# A helical minibinder on the sheet and loops of a PTS subunit IIB

The surface covered by the binder was a stretch of beta sheet and its neighbouring loops on the bacterial PTS glucose/sucrose transporter subunit IIB. The binder, a 92-residue miniprotein, met it with helices 1 and 3. All structures and outcomes described here were computed, and none was measured in an assay.

Target sequence: MEENAPYVLEALGGAENIVSVDACITRLRVEVKDTSKVQKTRFKELGAVGVMEVGKGIQVIYGAKADAYKQQINKILGR

Starting binder sequence: GEEDEEIEEALKKFIEAFDKIDAAFEEEIEKAKEEENPDELSPDKIYKILYEYFDEILKDVKNEEAYELGEKMFELELVAYAKKFKEFKKNN

The target's strands presented nonpolar Val49, Met52 and Ile61 alongside positively charged Arg27 and Arg29. One loop supplied Ile25 and Thr26, and another Tyr62, Gly63 and Ala64. In each trial, a script edited the binder, and the variant was compared with the parent sequence, meaning the best design up to that point. Edits were carried forward only where stated.

## The Val49 side of the sheet

Trial 1 combined Ile21 to Val, Phe25 to Tyr and Leu69 to Phe, and predicted binding was weaker. In the parent, binder Phe25 lay against target Ile25, Leu69 grazed target Val49, and Ile21 had no lasting target contact. The variant could not be placed reliably on the target, so the cost of the added hydroxyl, the new ring or the shortened side chain remained unknown.

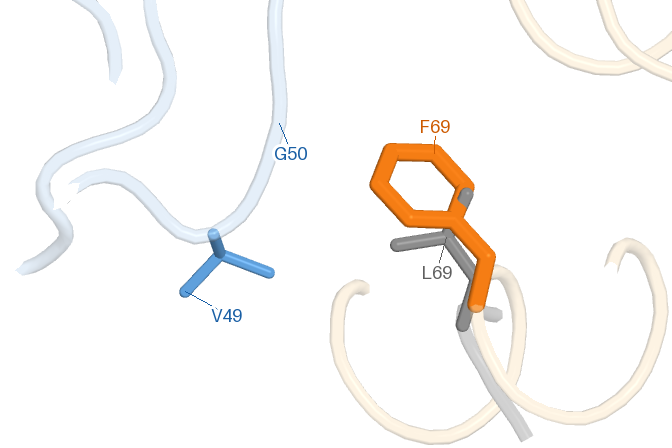
Leu69 to Phe near target Val49 and Gly50, with the old side chain gray, the new one orange and target residues blue. Dashes in these pictures mark polar contacts in a single prediction; only those that persist from model to model count as bonds in the text.

Trial 2 paired Leu69 to Phe with Leu76 to Ile and came out far behind in the prediction. Binder Leu76 had rested on target Val49 and Gly63, and the variant had no dependable binding geometry. Isoleucine branches closer to the backbone than leucine and may have fitted this spot poorly, although Phe69 could also have been responsible.

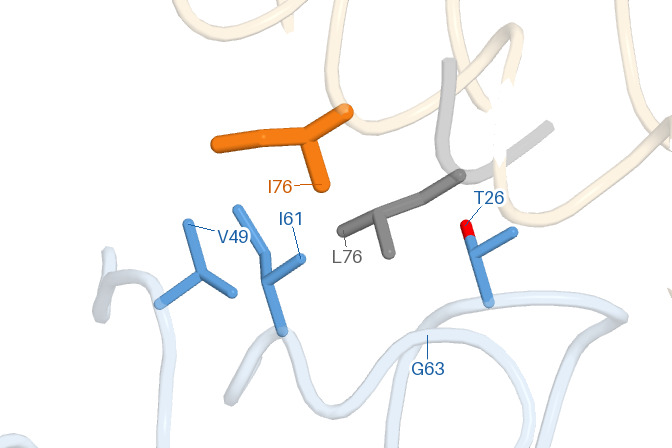
Leu76 to Ile, with target Thr26, Val49, Ile61 and Gly63.

## Helix 1 and the arginine pair

In trial 3, Ile15 to Phe, Phe18 to Ala and Glu77 to Gln made the binder less likely to bind, by the model. Ile15 had covered target Met52 and Gln59, Phe18 had brushed target Arg27, and Glu77 of helix 3 had hydrogen-bonded to target Thr26. The edits moved aromatic bulk along helix 1 and removed a charge, but the modelled complex was too uncertain to show what mattered.

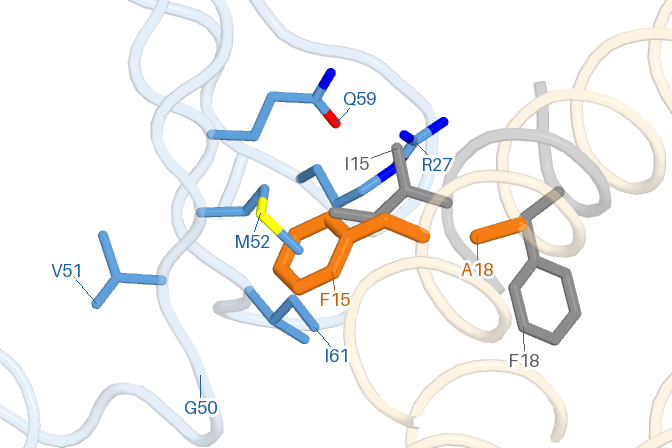
Ile15 to Phe and Phe18 to Ala, with target Arg27, Met52, Gln59 and Ile61 among the residues drawn.

Glu9 to Lys and Ile15 to Phe, in trial 4, were together predicted to be deleterious. Again no trustworthy complex emerged. Since binder Glu9 had no steady contact with the target, the ring at position 15 was the likelier cause, though a charge reversal can act at a distance.

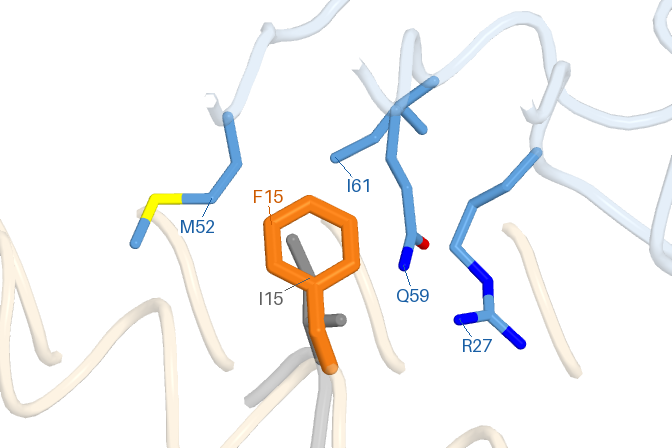
Ile15 to Phe, with target Arg27, Met52, Gln59 and Ile61.

Trial 5 introduced Asp22 to Gln, Glu77 to Arg and Tyr81 to Phe, and predicted binding was much weaker. Binder Asp22 had formed a salt bridge with target Arg27 and, like Tyr81, had touched target Ile25. The variant's placement was unresolved. Removing two acids and adding a base plausibly suited this arginine-bearing surface poorly.

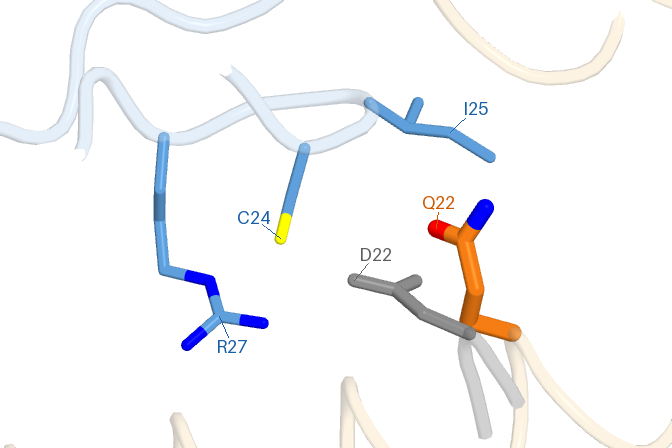
Asp22 to Gln, with target Cys24, Ile25 and Arg27.

With Phe18 to Tyr, Asp19 to Thr and Glu77 to Ala, trial 6 came out ahead in the prediction. Binder Tyr18 settled against target Thr26 and Arg27, where phenylalanine had only skimmed Arg27. Thr19 kept a hydrogen bond to Arg27 in place of the aspartate's salt bridges to Arg27 and Arg29, and Ala77 gave up the hydrogen bond to Thr26, retaining only a faint contact. Binder Lys12 also reached target Met52, and Ile15 reached target Ile61.

A tyrosine ring with its hydroxyl suits a partly polar surface, and closer seating of helix 1 may have outweighed the lost polar bonds. No edit was tested alone, and all three were carried forward.

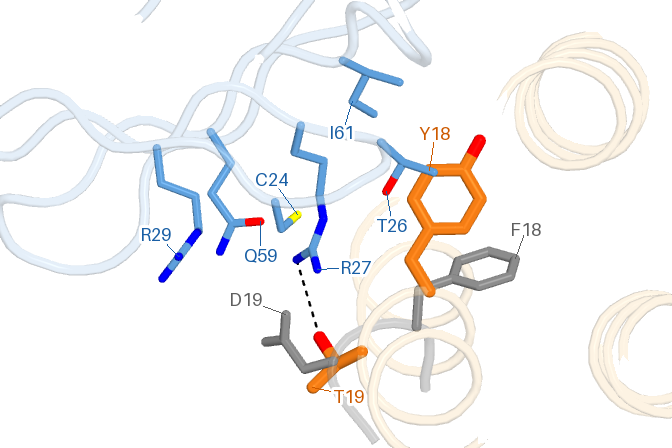
Asp19 to Thr and Phe18 to Tyr, with target residues including Thr26, Arg27, Arg29 and Ile61.

## Contacts around Met52, Val49 and Ile25

Trial 7, Lys12 to Gly with Leu76 to Lys, was predicted to be strongly deleterious. Lys12 had leaned on target Met52, and Leu76 on target Val49 and Gly63. No reliable complex was obtained. Glycine tends to destabilize a helix, and lysine at position 76 would have brought a charge onto a nonpolar patch, so either edit could have contributed.

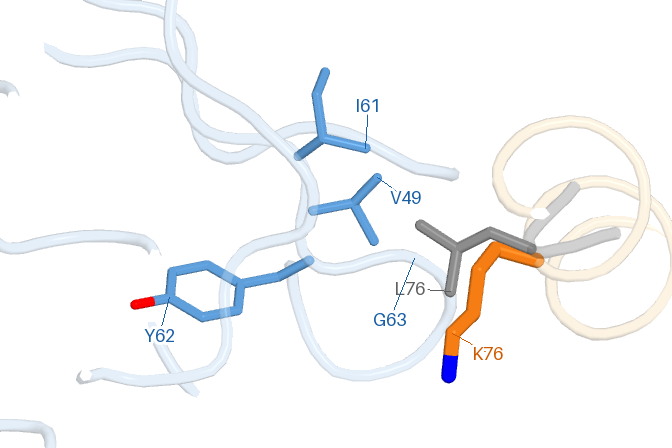
Leu76 to Lys, with target Val49, Ile61, Tyr62 and Gly63.

Predicted binding was weaker in trial 8, after Leu69 to Ile and Lys84 to Met. Leu69 had by then sat firmly against target Val49, which Ile69 only grazed, while Met84 kept the lysine's contact with target Ile25. Binder Tyr18 gained target Ile61, but Lys12 left target Met52 and Phe25 left target Ile25. This suggested a small shift that loosened the edges of the interface.

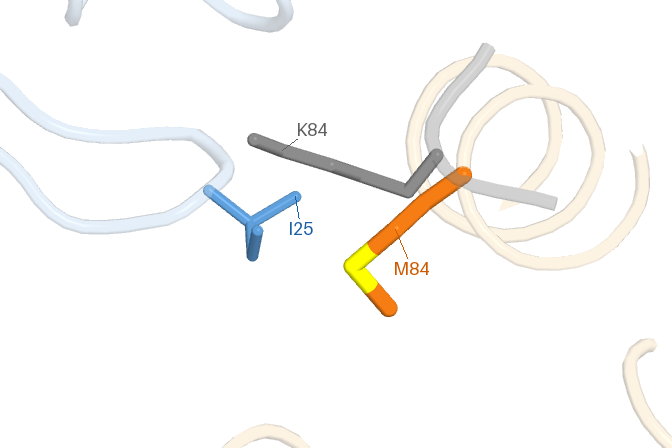
Lys84 to Met beside target Ile25.

Trial 9 made the edits Asp39 to Asn and Tyr81 to Ala, leaving the binder far less likely to bind, by the model. Asp39 lay in a binder loop without steady target contact, whereas Tyr81 helped enclose target Ile25. The variant's position was uncertain, but uncovering that hydrophobic side chain seemed the more direct explanation.

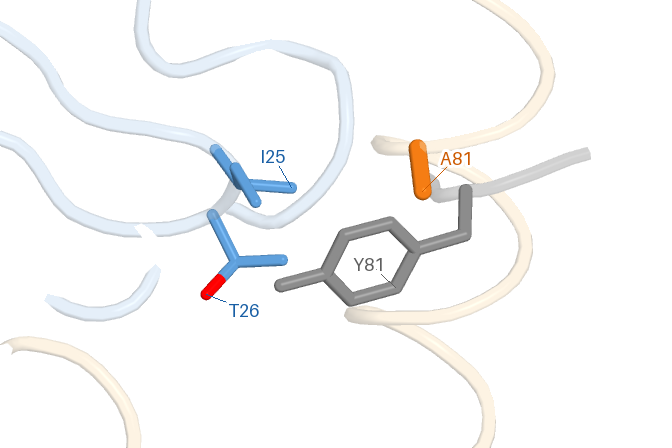
Tyr81 to Ala, with target Ile25 and Thr26.

Leu11 to Tyr and Asp22 to Glu put trial 10 far behind in the prediction. Binder Leu11 had lain on target Met52 and Asp22 had paired with target Arg27, and the model found no convincing arrangement for the variant. Because glutamate kept the charge, the difficulty may have been geometric, arising from the longer acid or the bulkier ring.

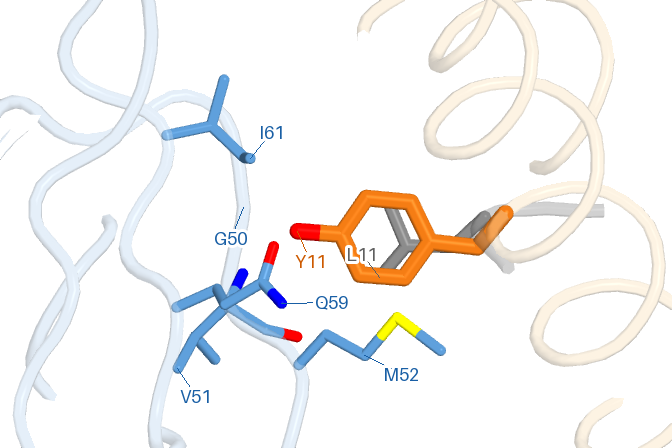
Leu11 to Tyr, with target Gly50, Val51, Met52, Gln59 and Ile61.

In trial 11, Glu8 to Ile, Tyr18 to Gly and Ala80 to Ile gave much weaker predicted binding. Glu8 had been marginal at target Met52, but Tyr18 had covered target Thr26 and Arg27, and Ala80 had nestled against target Ile25 and Ala64. The variant was not docked with any certainty. It lacked the ring at one contact and may have crowded another.

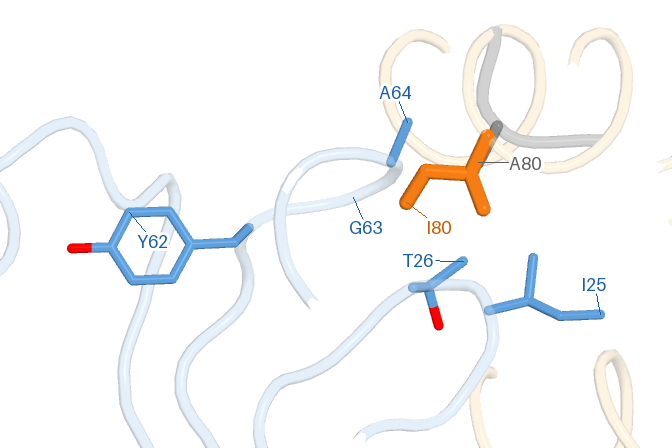
Ala80 to Ile, with the variant laid onto the parent's pose near target Ile25, Thr26, Tyr62, Gly63 and Ala64.

## Arg27, Arg29 and the adjoining sheet and loops

Trial 12 combined Thr19 to Asp with Glu35 to Ser and was predicted to be strongly beneficial. Binder Asp19 replaced the threonine's hydrogen bond to target Arg27 with salt bridges to Arg27 and Arg29, and Ala80 gained contact with target Gly63. Position 35 made no steady target contact with either side chain. A carboxylate complements neighbouring arginines well, making the restored aspartate the likelier source of the gain, although Ser35 was not tested separately. Both edits were carried forward.

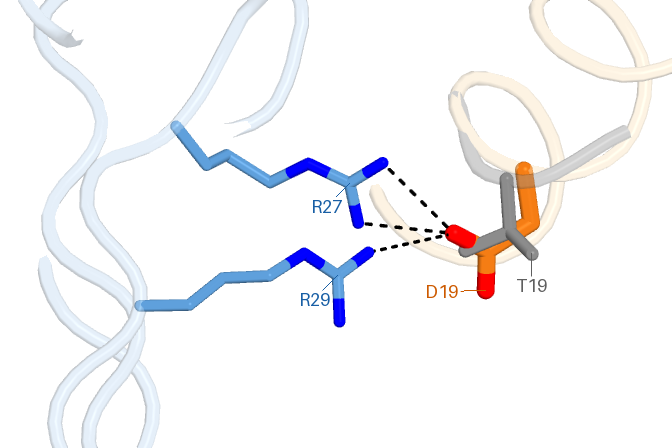
Thr19 to Asp, with target Arg27 and Arg29.

Ile15 to Phe, Tyr18 to Ala and Leu76 to Ile left trial 13 far behind in the prediction. Binder Phe15 spread beyond target Met52 and Ile61 to Arg27, Val51 and Gln59, while Ala18 kept Arg27 but lost Thr26. Leu76 had spanned target Val49, Ile61, Tyr62 and Gly63, yet Ile76 held only Val49. Binder Phe14 picked up target Ile61 and Asp22 touched target Ile25, but Leu11 left target Met52 and Met73 left target Ile61. The ring's wider reach apparently did not compensate for the losses.

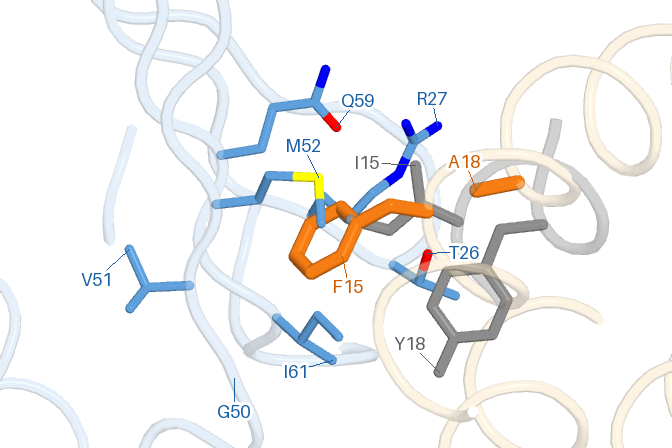
Ile15 to Phe and Tyr18 to Ala, with target residues including Thr26, Arg27, Met52 and Ile61.

For trial 14, Ala80 to Ile with Lys84 to Met, binding was predicted to be much weaker. Ala80 had fitted against target Ile25, Gly63 and Ala64, with Lys84 also on Ile25, and the variant had no reliable placement. Met84 had been compatible with a modelled complex in trial 8, which pointed tentatively to a lack of room for Ile80.

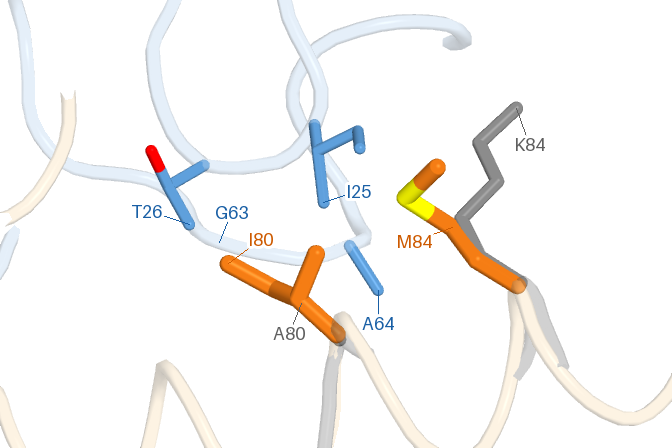
Ala80 to Ile and Lys84 to Met, with the variant laid onto the parent's pose near target Ile25, Thr26, Gly63 and Ala64.

Trial 15, carrying Ile15 to Phe and Ala77 to Gln, was much less likely to bind, by the model. Ile15 had lain on target Met52 and Ile61, and Ala77 had just reached target Thr26. Both replacements were larger and might have held the helices off the surface, but the complex was too uncertain to confirm this.

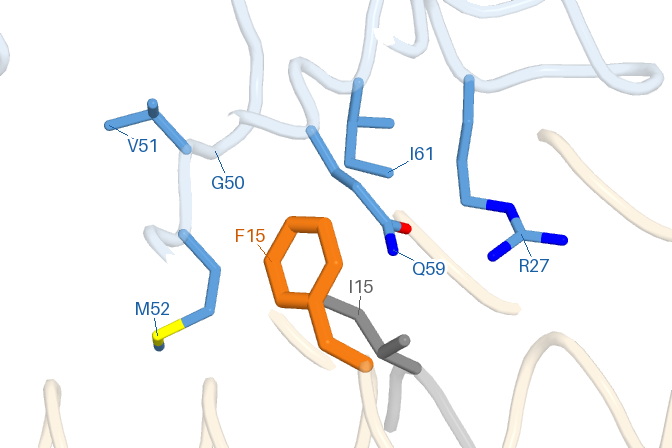
Ile15 to Phe, with target Arg27, Met52 and Ile61 among the residues drawn.

Trial 16 joined Ile15 to Phe, Leu76 to Ile and Ala77 to Gln, a set predicted to be strongly deleterious. Binder Phe15 again reached more of the sheet, Gln77 hydrogen-bonded to target Thr26, Tyr18 gained target Ile61 and Asp22 gained target Ile25. However, Ile76 touched only target Thr26 and Val49, Ala80 lost target Gly63 and Ala64, and Tyr18 lost Thr26. Helix 3 had thus drawn away from the Gly63 loop, which may have cost more than the new contacts returned.

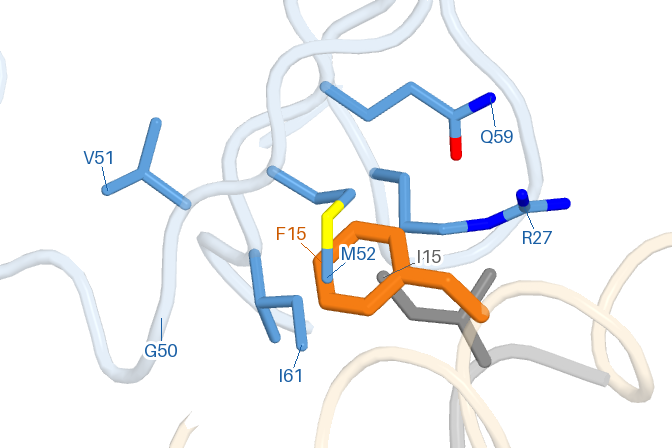
Ile15 to Phe, with target Arg27, Gly50, Val51, Met52, Gln59 and Ile61.

In trial 17, Ile15 to Phe and Phe25 to Tyr came out far behind in the prediction. Binder Phe15 added target Arg27 and Gln59 to the isoleucine's contacts, and Tyr25 stayed on target Ile25. The contacts did not explain the decline.

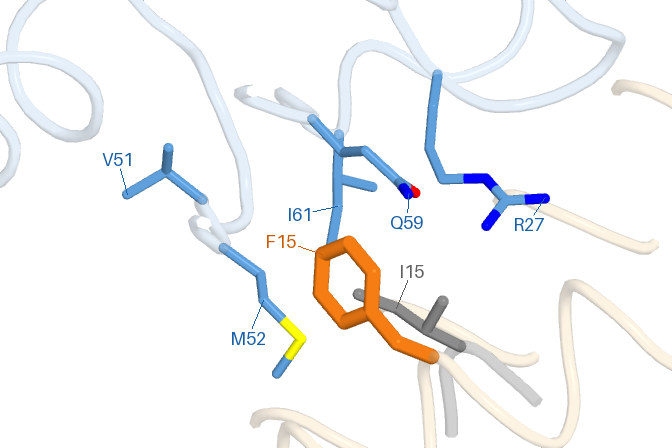
Ile15 to Phe, with target Arg27, Val51, Met52, Gln59 and Ile61.

Predicted binding was much weaker in trial 18, which combined Phe25 to Tyr, Glu36 to Gly and Ala77 to Gln. Binder Tyr25 no longer held target Ile25, and loop position 36 remained without steady target contact. Gln77 hydrogen-bonded to target Thr26 and Lys72 gained target Val49, but Tyr18 lost Thr26, Leu76 lost target Ile61 and Ala80 lost target Gly63. As in trial 16, the glutamine's bond coincided with poorer packing nearby, suggesting that it competed with the seating of Tyr18 and Ala80.

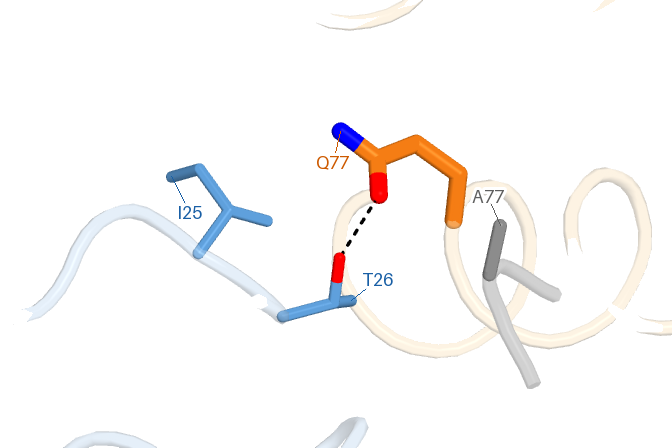
Ala77 to Gln, with target Ile25 and Thr26.

## The interface as a whole

The best design was that of trial 12, which came out far ahead of the start in the prediction and had a confidently modelled interface. Its net edits were Phe18 to Tyr, Glu35 to Ser and Glu77 to Ala.

Final binder sequence: GEEDEEIEEALKKFIEAYDKIDAAFEEEIEKAKESENPDELSPDKIYKILYEYFDEILKDVKNEEAYELGEKMFELALVAYAKKFKEFKKNN

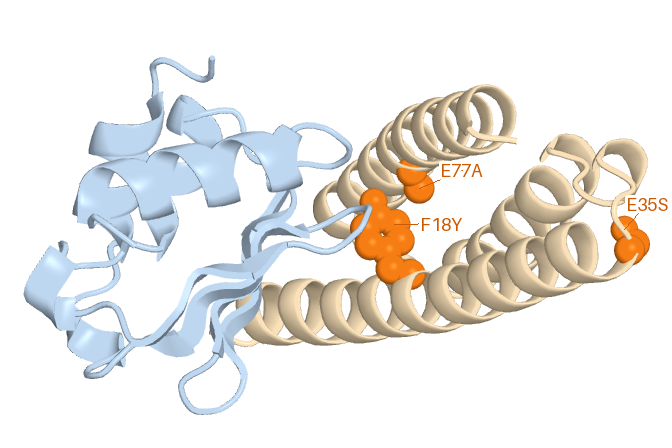
The final complex, with the target pale blue, the binder pale orange and side chains that differ from the start as orange spheres.

Every trial combined edits, so preferences at single positions were inferred. On binder helix 1, the predictions favored aspartates at 19 and 22 facing the target's arginines, and tyrosine at 18 over target Thr26 and Arg27. They favored aliphatic Leu11 and Ile15 on the target's Met52 and Ile61 patch. On helix 3, they favored Leu69 on target Val49, Met73 on target Ile61, and Leu76 reaching from the sheet to the Gly63 loop. Small alanines suited binder positions 77 and 80, with Phe25, Tyr81 and Lys84 completing the enclosure of target Ile25.

The predictions disfavored variants with rings at binder positions 11, 15 or 69, isoleucine at 69, 76 or 80, lysine at 76, or tyrosine at 25. The same held for those that stripped the ring from 18 or 81, replaced Asp22, or put glutamine or arginine at 77. Overall, they favored matched charges and close packing of both helices over extra contacts from larger side chains.